Antibody Fv design against a cupin type-2 domain-containing protein from Pseudomonadota

Target: MPGPGETSLAIYDFPPDTVMQNPTDVGQMIEELGGALPGLFECFEPDHPGMHTTPTIDYGILLQGELWLELDNGEQKLIRPGEIVIQRGTRHAWRNKSDQIARALFVMIGMKRD

Starting Fv, with VH and VL each numbered sequentially: VH: QVQLQESGPGLVKPSETLSLTCTVSGGSLTNRLYFWGWIRQPPGKGLEWIGSIFNGEITFYNPSLKSRVTISVDTSKNQFSLKMNSMTAADTAVYYCAREPLQLIMGDGLYFSLYIDYWGQGTLVTVSS VL: QSALTQPPSVSGAPGQRVAISCTGSSANSGSALYVHWYQQLPRTAPKLLIYGGDLRASGVPDRFSGSQSGTSASLVITGLQPEDEADYFCQSFDNSNMAIVFGTGTKVTVL

Structure prediction before any mutation:
């Protein structure tokens, strides 16, 4: 996680929801890479797959494909390439209901506690 | 752009240690976007991943080779190296060094993948008395 | 080591379409998530063709395409050219073992 006022930039791929994920337990591997990808995987909810909350302001830009943004109340919004989503510490998930890989860029800005 | 060059001996005697070096130009071995790895290919056969190193520190090895393989980095020379102990005729192969972009994947959790965007030219290592 | 399964060979005449399948080991029901593809011309190093299932590497002609379903991946070559005669390898990443896993390889012959 970026510290307060610090930034990070990453590109994530989102396979279709229907693609069988690697069924192996990735928890141990993610912990070993936690020093390389600090803090993000710990923000994912064990009881609601894909749902996460980060202490950041996130600027997300969909580069390819389509994604549905699922919000805390179950509301879902379709995001298309070129559209920008701003998340301010919100609880959310990304869903790929298409049959193509989606790709999005995220700029994350660390928030102060208070 | 990034270039990778293997160097080391082409002939190794049985039971000896192979030592290969990969010189990297156009990129940093501590860039957190990339792993750096070694792959081999016995003549006329398929590709076998040997191991990779991340950020000059974290190593991952093929389980079948792990007991005799060490990968290390010399950041001052921008080089990474392979040592493989107890060589046998079965280890005769072309050895490649590689740059491996880290690909982040999100779905019902967080995952990652590696692929190889740059390969070295390869160096043939023959194990023979 | 588990390997990704590919047909040993495929062939086609110039201008035709060939497809190469890539499936996981039998122990894992054959699923292949995020498959990458390499071309190896005779006596040369492998070269990245497709990454992330369907993204073409820089300089790769449009006649090469990748696709991925929930059970397998494919490399498709349309408009087959004599220079496409090569070995093709798929590759995935095993997150549980932190291991790069290659396919068994497919020789493409142009008739």
């Amino acid at each position: 996680m970026p510290g307060p006022g610090e930034t990070s930039l990453a590109i994530y791929d989102f396979p279709p929801d229907t693609v069988m994920q690697n069924p192996t337990d990735v928890g141990q591997m993610i912990e070993e890479l936690g020093g390389a990808l600090p803090g993000l995987f710990e923000c994912f909810e064990p009881d609601h797959p894909g749902m996460h909350t980060t202490p950041t302001i996130d600027y997300g830009i969909l580069l390819q494909g389509e994604l549905w943004l699922e919000l805390d109340n179950g509301e879902q919004k379709l995001i298309r390439p070129g559209e920008i989503v701003i998340q301010r510490g919100t609880r959310h998930a990304w869903r790929n209901k298409s049959d193509q890989i989606a790709r999005a860029l995220f700029v994350m800005i660390g928030m102060k506690r208070d | 752009q990034v270039q990778l060059q293997e160097s080391g001996p082409g002939l190794v005697k049985p039971s000896e240690t192979l030592s290969l070096t990969c010189t990297v130009s156009g990129g940093s071995l501590t860039n957190r976007l990339y792993f750096w790895g070694w792959i081999r290919q016995p003549p006329g056969k398929g590709l076998e991943w040997i191991g990779s190193i991340f950020n000059g520190e974290i190593t991952f090895y093929n389980p079948s080779l792990k007991s005799r393989v060490t990968i290390s980095v010399d950041t001052s020379k921008n080089q990474f190296s392979l040592k493989m102990n107890s060589m046998t005729a079965a280890d005769t192969a072309v050895y490649y060094c590689a740059r491996e972009p880290l690909q982040l994947i999100m779905g019902d959790g967080l995952y990652f993948s590696l692929y190889i965007d740059y390969w070295g030219q390869g160096t043939l290592v023959t194990v023979s008395s | 080591q588990s390997a990704l399964t590919q047909p040993p060979s495929v062939s086609g005449a110039p201008g035709q379409r060939v497809a190469i399948s890539c499936t996981g080991s039998s122990a894992n029901s054959g699923s292949a998530l995020y498959v990458h593809w390499y071309q190896q011309l005779p006596r040369t190093a492998p070269k990245l063709l497709i990454y992330g299932g369907d993204l073409r590497a820089s300089g790769v002609p449009d006649r090469f395409s990748g696709s991925q379903s929930g059970t397998s991946a494919s490399l498709v070559i349309t408009g087959l050219q004599p220079e496409d005669e090569a070995d093709y390898f798929c590759q995935s990443f095993d997150n549980s073992n932190m291991a790069i896993v290659f396919g068994t390889g497919t020789k493409v012959t142009v008739l």

All structures and binding effects described here were inferred by computation, not observed in experiments.

VH F112G with VL Y34D, placed in the starting design, was predicted to be highly unfavorable to binding. VH Phe112 in CDR-H3 had rested against target Leu33, and VL Tyr34 in CDR-L1 against target Asp13, Pro15 and Ile101. The variant could not be placed reliably on the target. Losing both rings, and bringing a negative charge near Asp13, were plausible but inseparable causes.

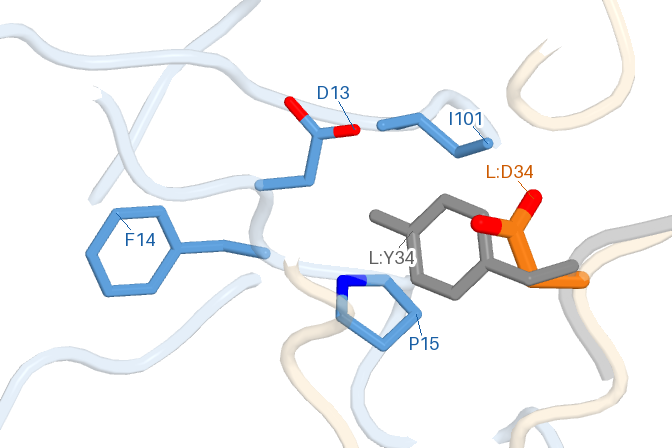
VL Y34D laid onto the earlier pose, with the old side chain gray, the new one orange, and target Asp13, Phe14, Pro15 and Ile101 blue. In every panel, a dashed line is a polar contact in that particular model; some don't hold up in repeat predictions, and the text doesn't count them.

With VH G109S and VL M98N installed, the Fv was expected to be a superior binder. In CDR-H3, VH Gly109 had grazed target Phe44 and Gly50, whereas serine grazed Gln21, Phe41 and Phe44. VL residue 98 in CDR-L3 gave up its contacts with target Met29 and Leu33. Elsewhere, VL Ser96 gained a hydrogen bond to target Thr24, VH Ile58 and Phe60 reached target Glu32 and Met29, and VH Arg32 lost its hold on target Gly35 and Ala36, suggesting a shifted fit. This variant became the incumbent.

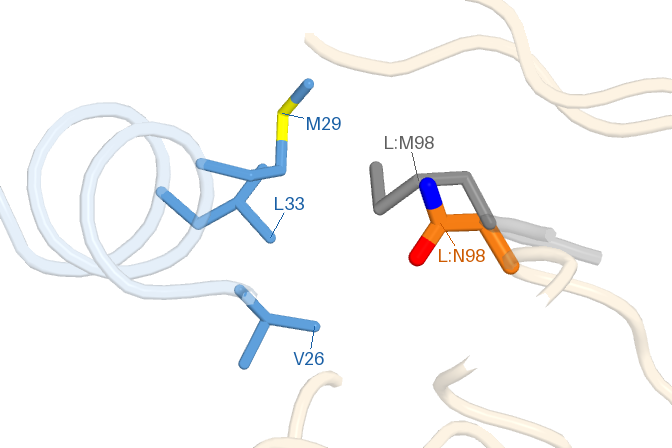
VL M98N with target Val26, Met29 and Leu33.

The reversion VH S109G gave a predicted looser binder than the incumbent. Glycine kept only a light touch on target Phe44, and the bond from VL Ser96 to target Thr24 disappeared. This isolated serine as useful, perhaps because it restrained the loop more than glycine did, and it was kept.

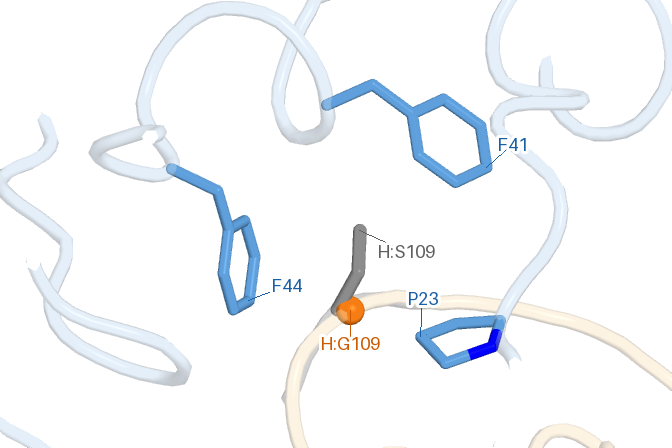
VH S109G with target Pro23, Phe41 and Phe44.

Versus the incumbent, VH D108F with VH S109G was modelled to bind worse. Like the aspartate, VH Phe108 met target Pro49 and bonded to the Gly50 backbone. It traded a hydrogen bond to target Gln21 for packing against Asp17, Met20, Gln21, Pro23 and Arg95. That wider footprint did not make up for the glycine, already unfavorable alone, and both mutations were dropped.

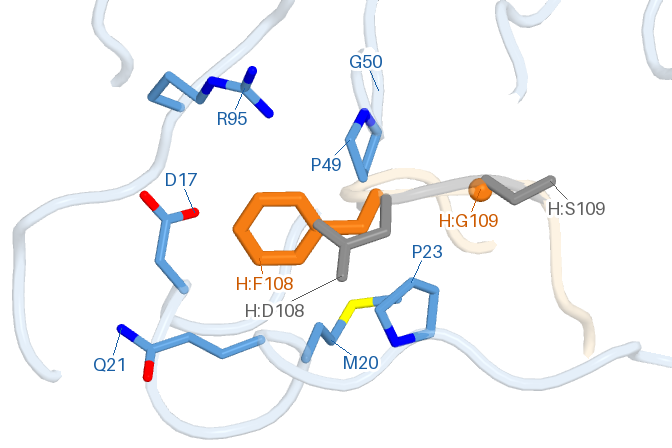
VH D108F and S109G with target Asp17, Met20, Gln21, Pro23, Pro49, Gly50 and Arg95.

VL L55P seemed, in the prediction, strongly unfavorable to binding and was rejected. VL Leu55 in CDR-L2 had only brushed target Gln64 and Arg103, yet proline left no credible complex. Such faint contacts could hardly explain this, and proline may instead have distorted the loop backbone.

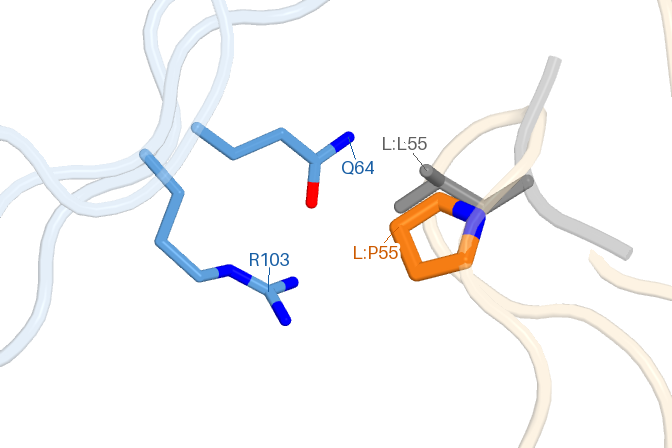
VL L55P with target Gln64 and Arg103.

With VH F112D installed, the Fv was expected to be a far inferior binder. VH Phe112 had lain against Met29 and Leu33 on the target's helical face, and with aspartate no dependable binding position emerged. Burying a charge against these nonpolar side chains was probably too costly, so phenylalanine stayed.

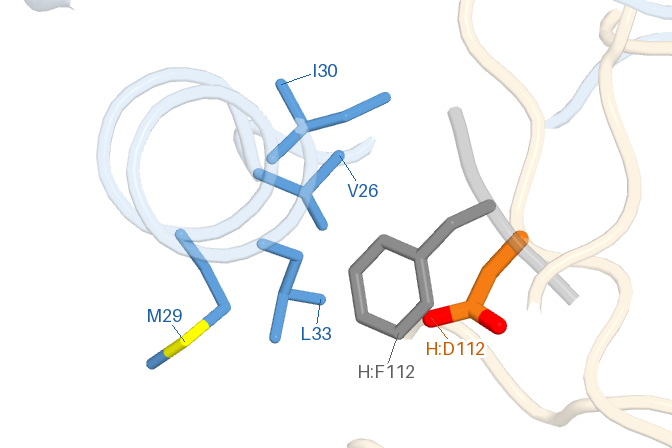
VH F112D laid onto the earlier pose, with target Val26, Met29, Ile30 and Leu33.

VL G53F produced a predicted tighter binder and became the incumbent. VL Gly53 in CDR-L2 had made no consistent contact, and the new ring merely skimmed target Asp99, while the bond from VL Ser96 to target Thr24 was lost. These contacts did not account for the gain.

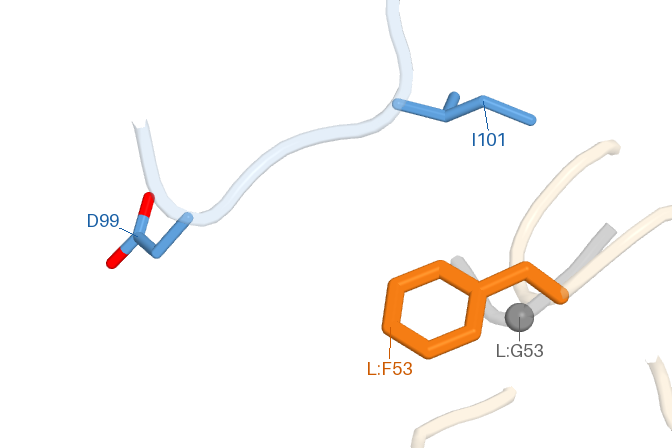
VL G53F with target Asp99 and Ile101.

Versus the incumbent, VH Y111F with VL S31G and VL D54M was modelled to bind better. VH residue 111 in CDR-H3 kept target Val26 and exchanged Gln21 and Pro23 for Asn22. VL residue 31 in CDR-L1, previously without a stable contact, came lightly against target Gln21 through Pro23. In CDR-L2, VL Met54 added target Gln100 to the aspartate's Ile101 contact, although VL Tyr34 lost Ile101. Removing a charge beside that nonpolar residue may have helped, but no mutation was isolated. All three were carried forward.

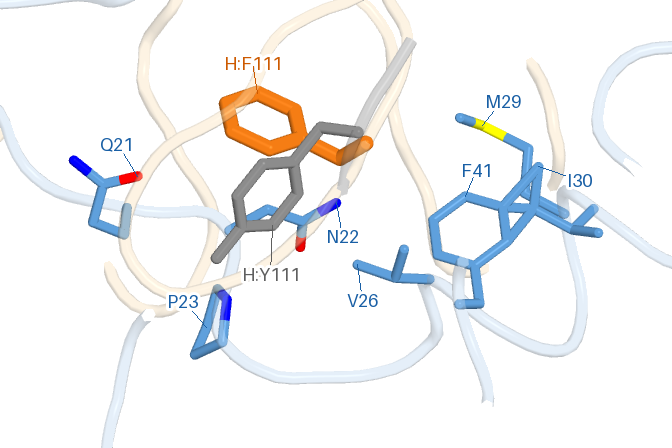
VH Y111F with target Gln21, Asn22, Pro23, Val26, Met29, Ile30 and Phe41.

VH M106I with VL F53Q appeared unfavorable to predicted binding, and neither was kept. VH Ile106 in CDR-H3 preserved methionine's contacts with target Tyr12, Phe14 and Phe44 and its backbone bond to Asp13. VL Phe53 had by then settled against target Val19 and Ile101, which glutamine only grazed, and VH Phe112 lost target Leu33. Weaker nonpolar packing was a likely cause, though isoleucine's branched shape could also have mattered.

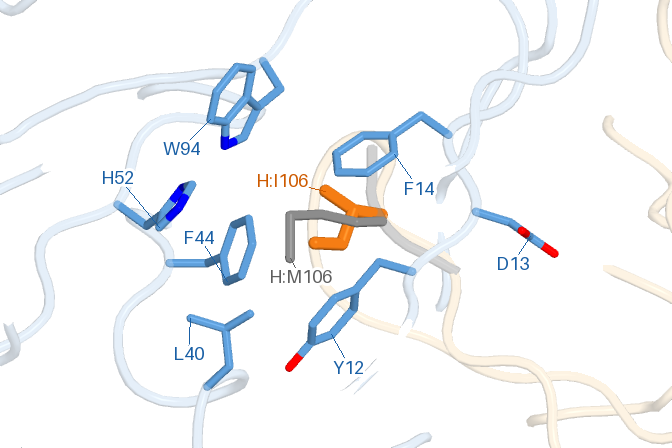
VH M106I with target Tyr12, Asp13, Phe14, Leu40, Phe44, His52 and Trp94.

With VH I58T and VH L110V installed, the Fv was expected to be a superior binder, and it became the incumbent. In CDR-H2, VH Ile58 had leaned on target Leu33, while threonine just reached Glu32. VH Val110 in CDR-H3 retained leucine's contacts with target Tyr12, Leu40, Phe41 and Phe44. A smaller side chain evidently sufficed in this hydrophobic patch, but the contacts left the improvement unexplained.

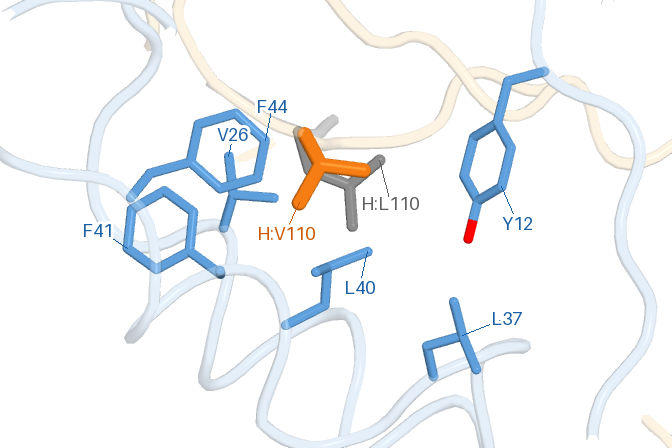
VH L110V with target Tyr12, Val26, Leu37, Leu40, Phe41 and Phe44.

The combination of VH I105P, VH F111Y and VL L55I gave a predicted far looser binder and was discarded. VH Ile105 had covered target Pro15, VH Phe111 target Met20 and Pro23, and VL Leu55 target Ile101. The variant had no trustworthy placement. Proline was a reasonable suspect, since it sat between VH Leu104 and Met106, whose backbones both bonded to target Asp13, but it was not tested alone.

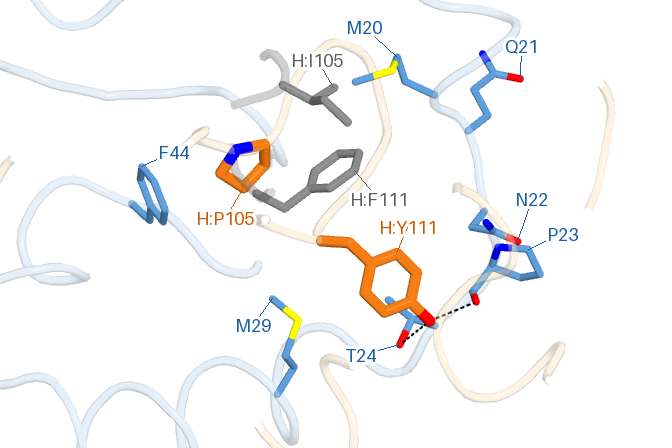
VH F111Y and I105P with target Met20 through Thr24, Met29 and Phe44.

Versus the incumbent, VH F54Y with VL G52N and VL N98P was modelled to bind worse. In CDR-H2, VH Tyr54 pressed against target Leu33, which phenylalanine had only brushed. In CDR-L2, VL Asn52 firmed up glycine's faint contact with target Ile101 and hydrogen-bonded to Asp13. VL residue 98 had no lasting contact either way. The added contacts did not explain the decline, and the incumbent stood.

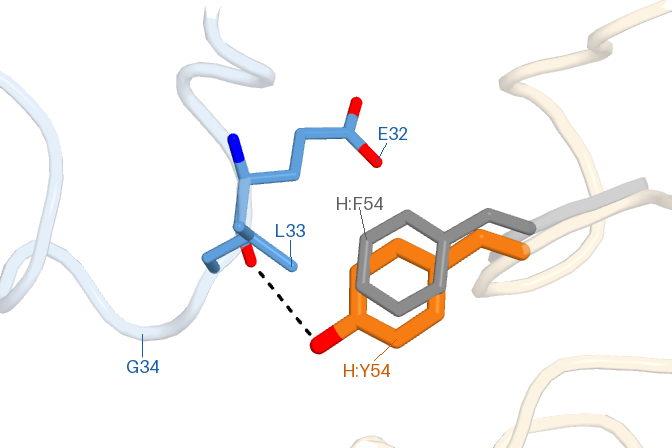
VH F54Y with target Glu32, Leu33 and Gly34.

VH M106F with VL L55Q seemed unfavorable to predicted binding and was not adopted. VH Phe106 kept methionine's contacts and extended to target His52 and Trp94. VL Gln55 stayed against target Ile101 and added a hydrogen bond to Arg103. However, VH Val110 lost target Tyr12, hinting that the rigid ring displaced its neighbor, although the two mutations were not separated.

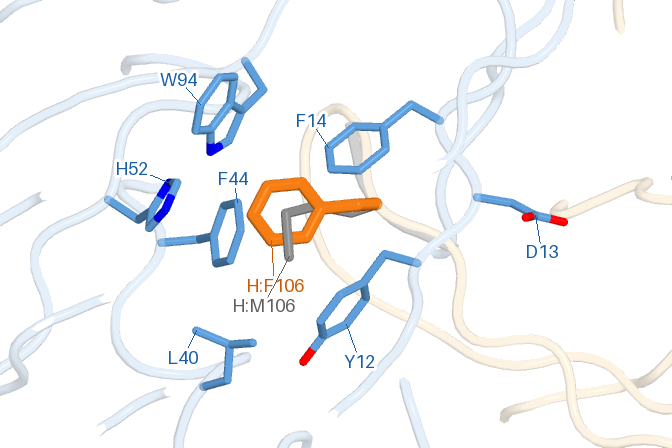
VH M106F with target Tyr12, Asp13, Phe14, Leu40, Phe44, His52 and Trp94.

With VH F112I and VL G30N installed, the Fv was expected to be a roughly equivalent binder, so the incumbent remained. VH Phe112 had been resting on target Ile30, and isoleucine took up Met29 and Leu33 instead. In CDR-L1, VL Asn30 skimmed target Pro23 and Thr24, as glycine had, along with Asn22. Given the glycine and aspartate results, VH position 112 seemed to need nonpolar bulk more than a ring.

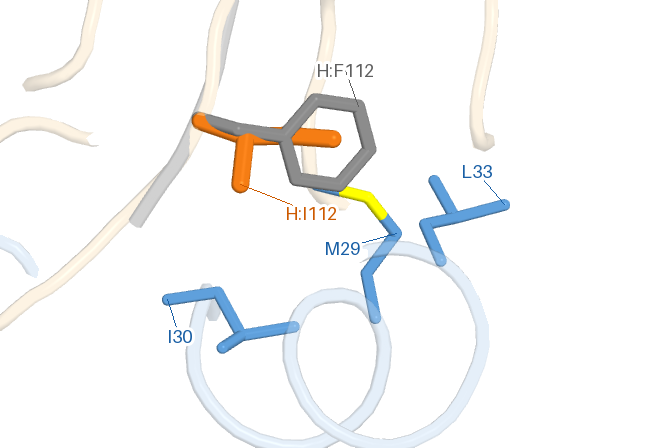
VH F112I with target Met29, Ile30 and Leu33.

VH M106R with VL F53M yielded a predicted looser binder and was set aside. VH Arg106 kept target Tyr12, Phe14 and the Asp13 backbone bond, and it hydrogen-bonded to His52 but lost Phe44. VL Met53 held target Val19 and gained Pro15, giving up the ring's contacts with Pro16 and Ile101. Either a charge in the aromatic pocket or the missing ring could have been responsible.

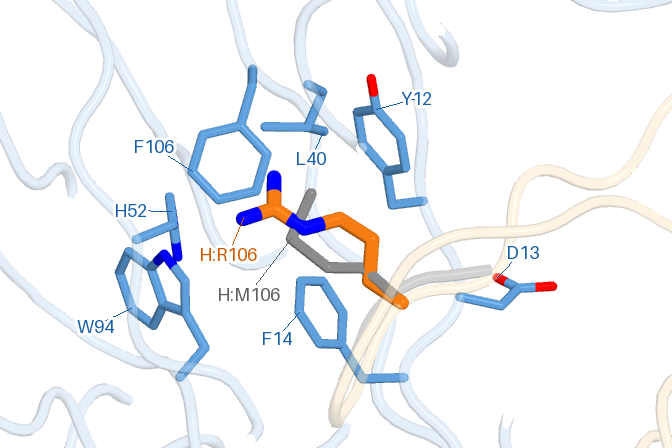
VH M106R with target Tyr12, Asp13, Phe14, Leu40, His52, Trp94 and Phe106.

The best design carried VH I58T, G109S, L110V and Y111F with VL S31G, G53F, D54M and M98N. It was predicted to bind far better than the start, with a confidently modelled interface.

Final Fv: VH: QVQLQESGPGLVKPSETLSLTCTVSGGSLTNRLYFWGWIRQPPGKGLEWIGSIFNGETTFYNPSLKSRVTISVDTSKNQFSLKMNSMTAADTAVYYCAREPLQLIMGDSVFFSLYIDYWGQGTLVTVSS VL: QSALTQPPSVSGAPGQRVAISCTGSSANSGGALYVHWYQQLPRTAPKLLIYGFMLRASGVPDRFSGSQSGTSASLVITGLQPEDEADYFCQSFDNSNNAIVFGTGTKVTVL

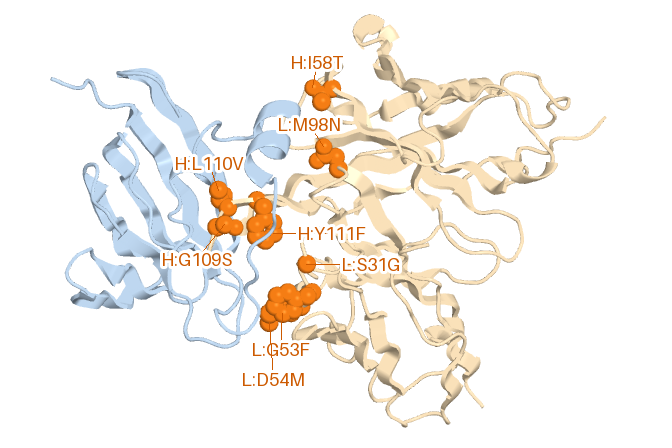
The final complex, with the target pale blue, the binder pale orange, and side chains that differ from the start as orange spheres.

The predictions favored an interface carried by CDR-H3. Target Asp13 took a hydrogen bond from VH Gln103 and backbone bonds from VH Leu104 and Met106, while VH Asp108 bonded to the target Gly50 backbone. The target's aromatic patch around Tyr12, Phe14, Phe41 and Phe44 suited flexible methionine at VH 106 and compact valine at VH 110, although neither preference was isolated. Serine beat glycine at VH 109, and the target helix around Ile30 called for a large nonpolar residue at VH 112. VH Ile105 and VL Tyr34 covered target Pro15, and VH Phe111 covered target Met20 and Pro23. In CDR-L2, the favored arrangement was a ring at VL 53 against target Pro16, Val19 and Ile101, backed by nonpolar VL Met54 and Leu55.

The predictions argued against aspartate at VH 112 and proline at VL 55 and, less directly, against proline at VH 105, aspartate at VL 34 and arginine at VH 106. Extra contacts or hydrogen bonds alone were a poor guide to predicted binding.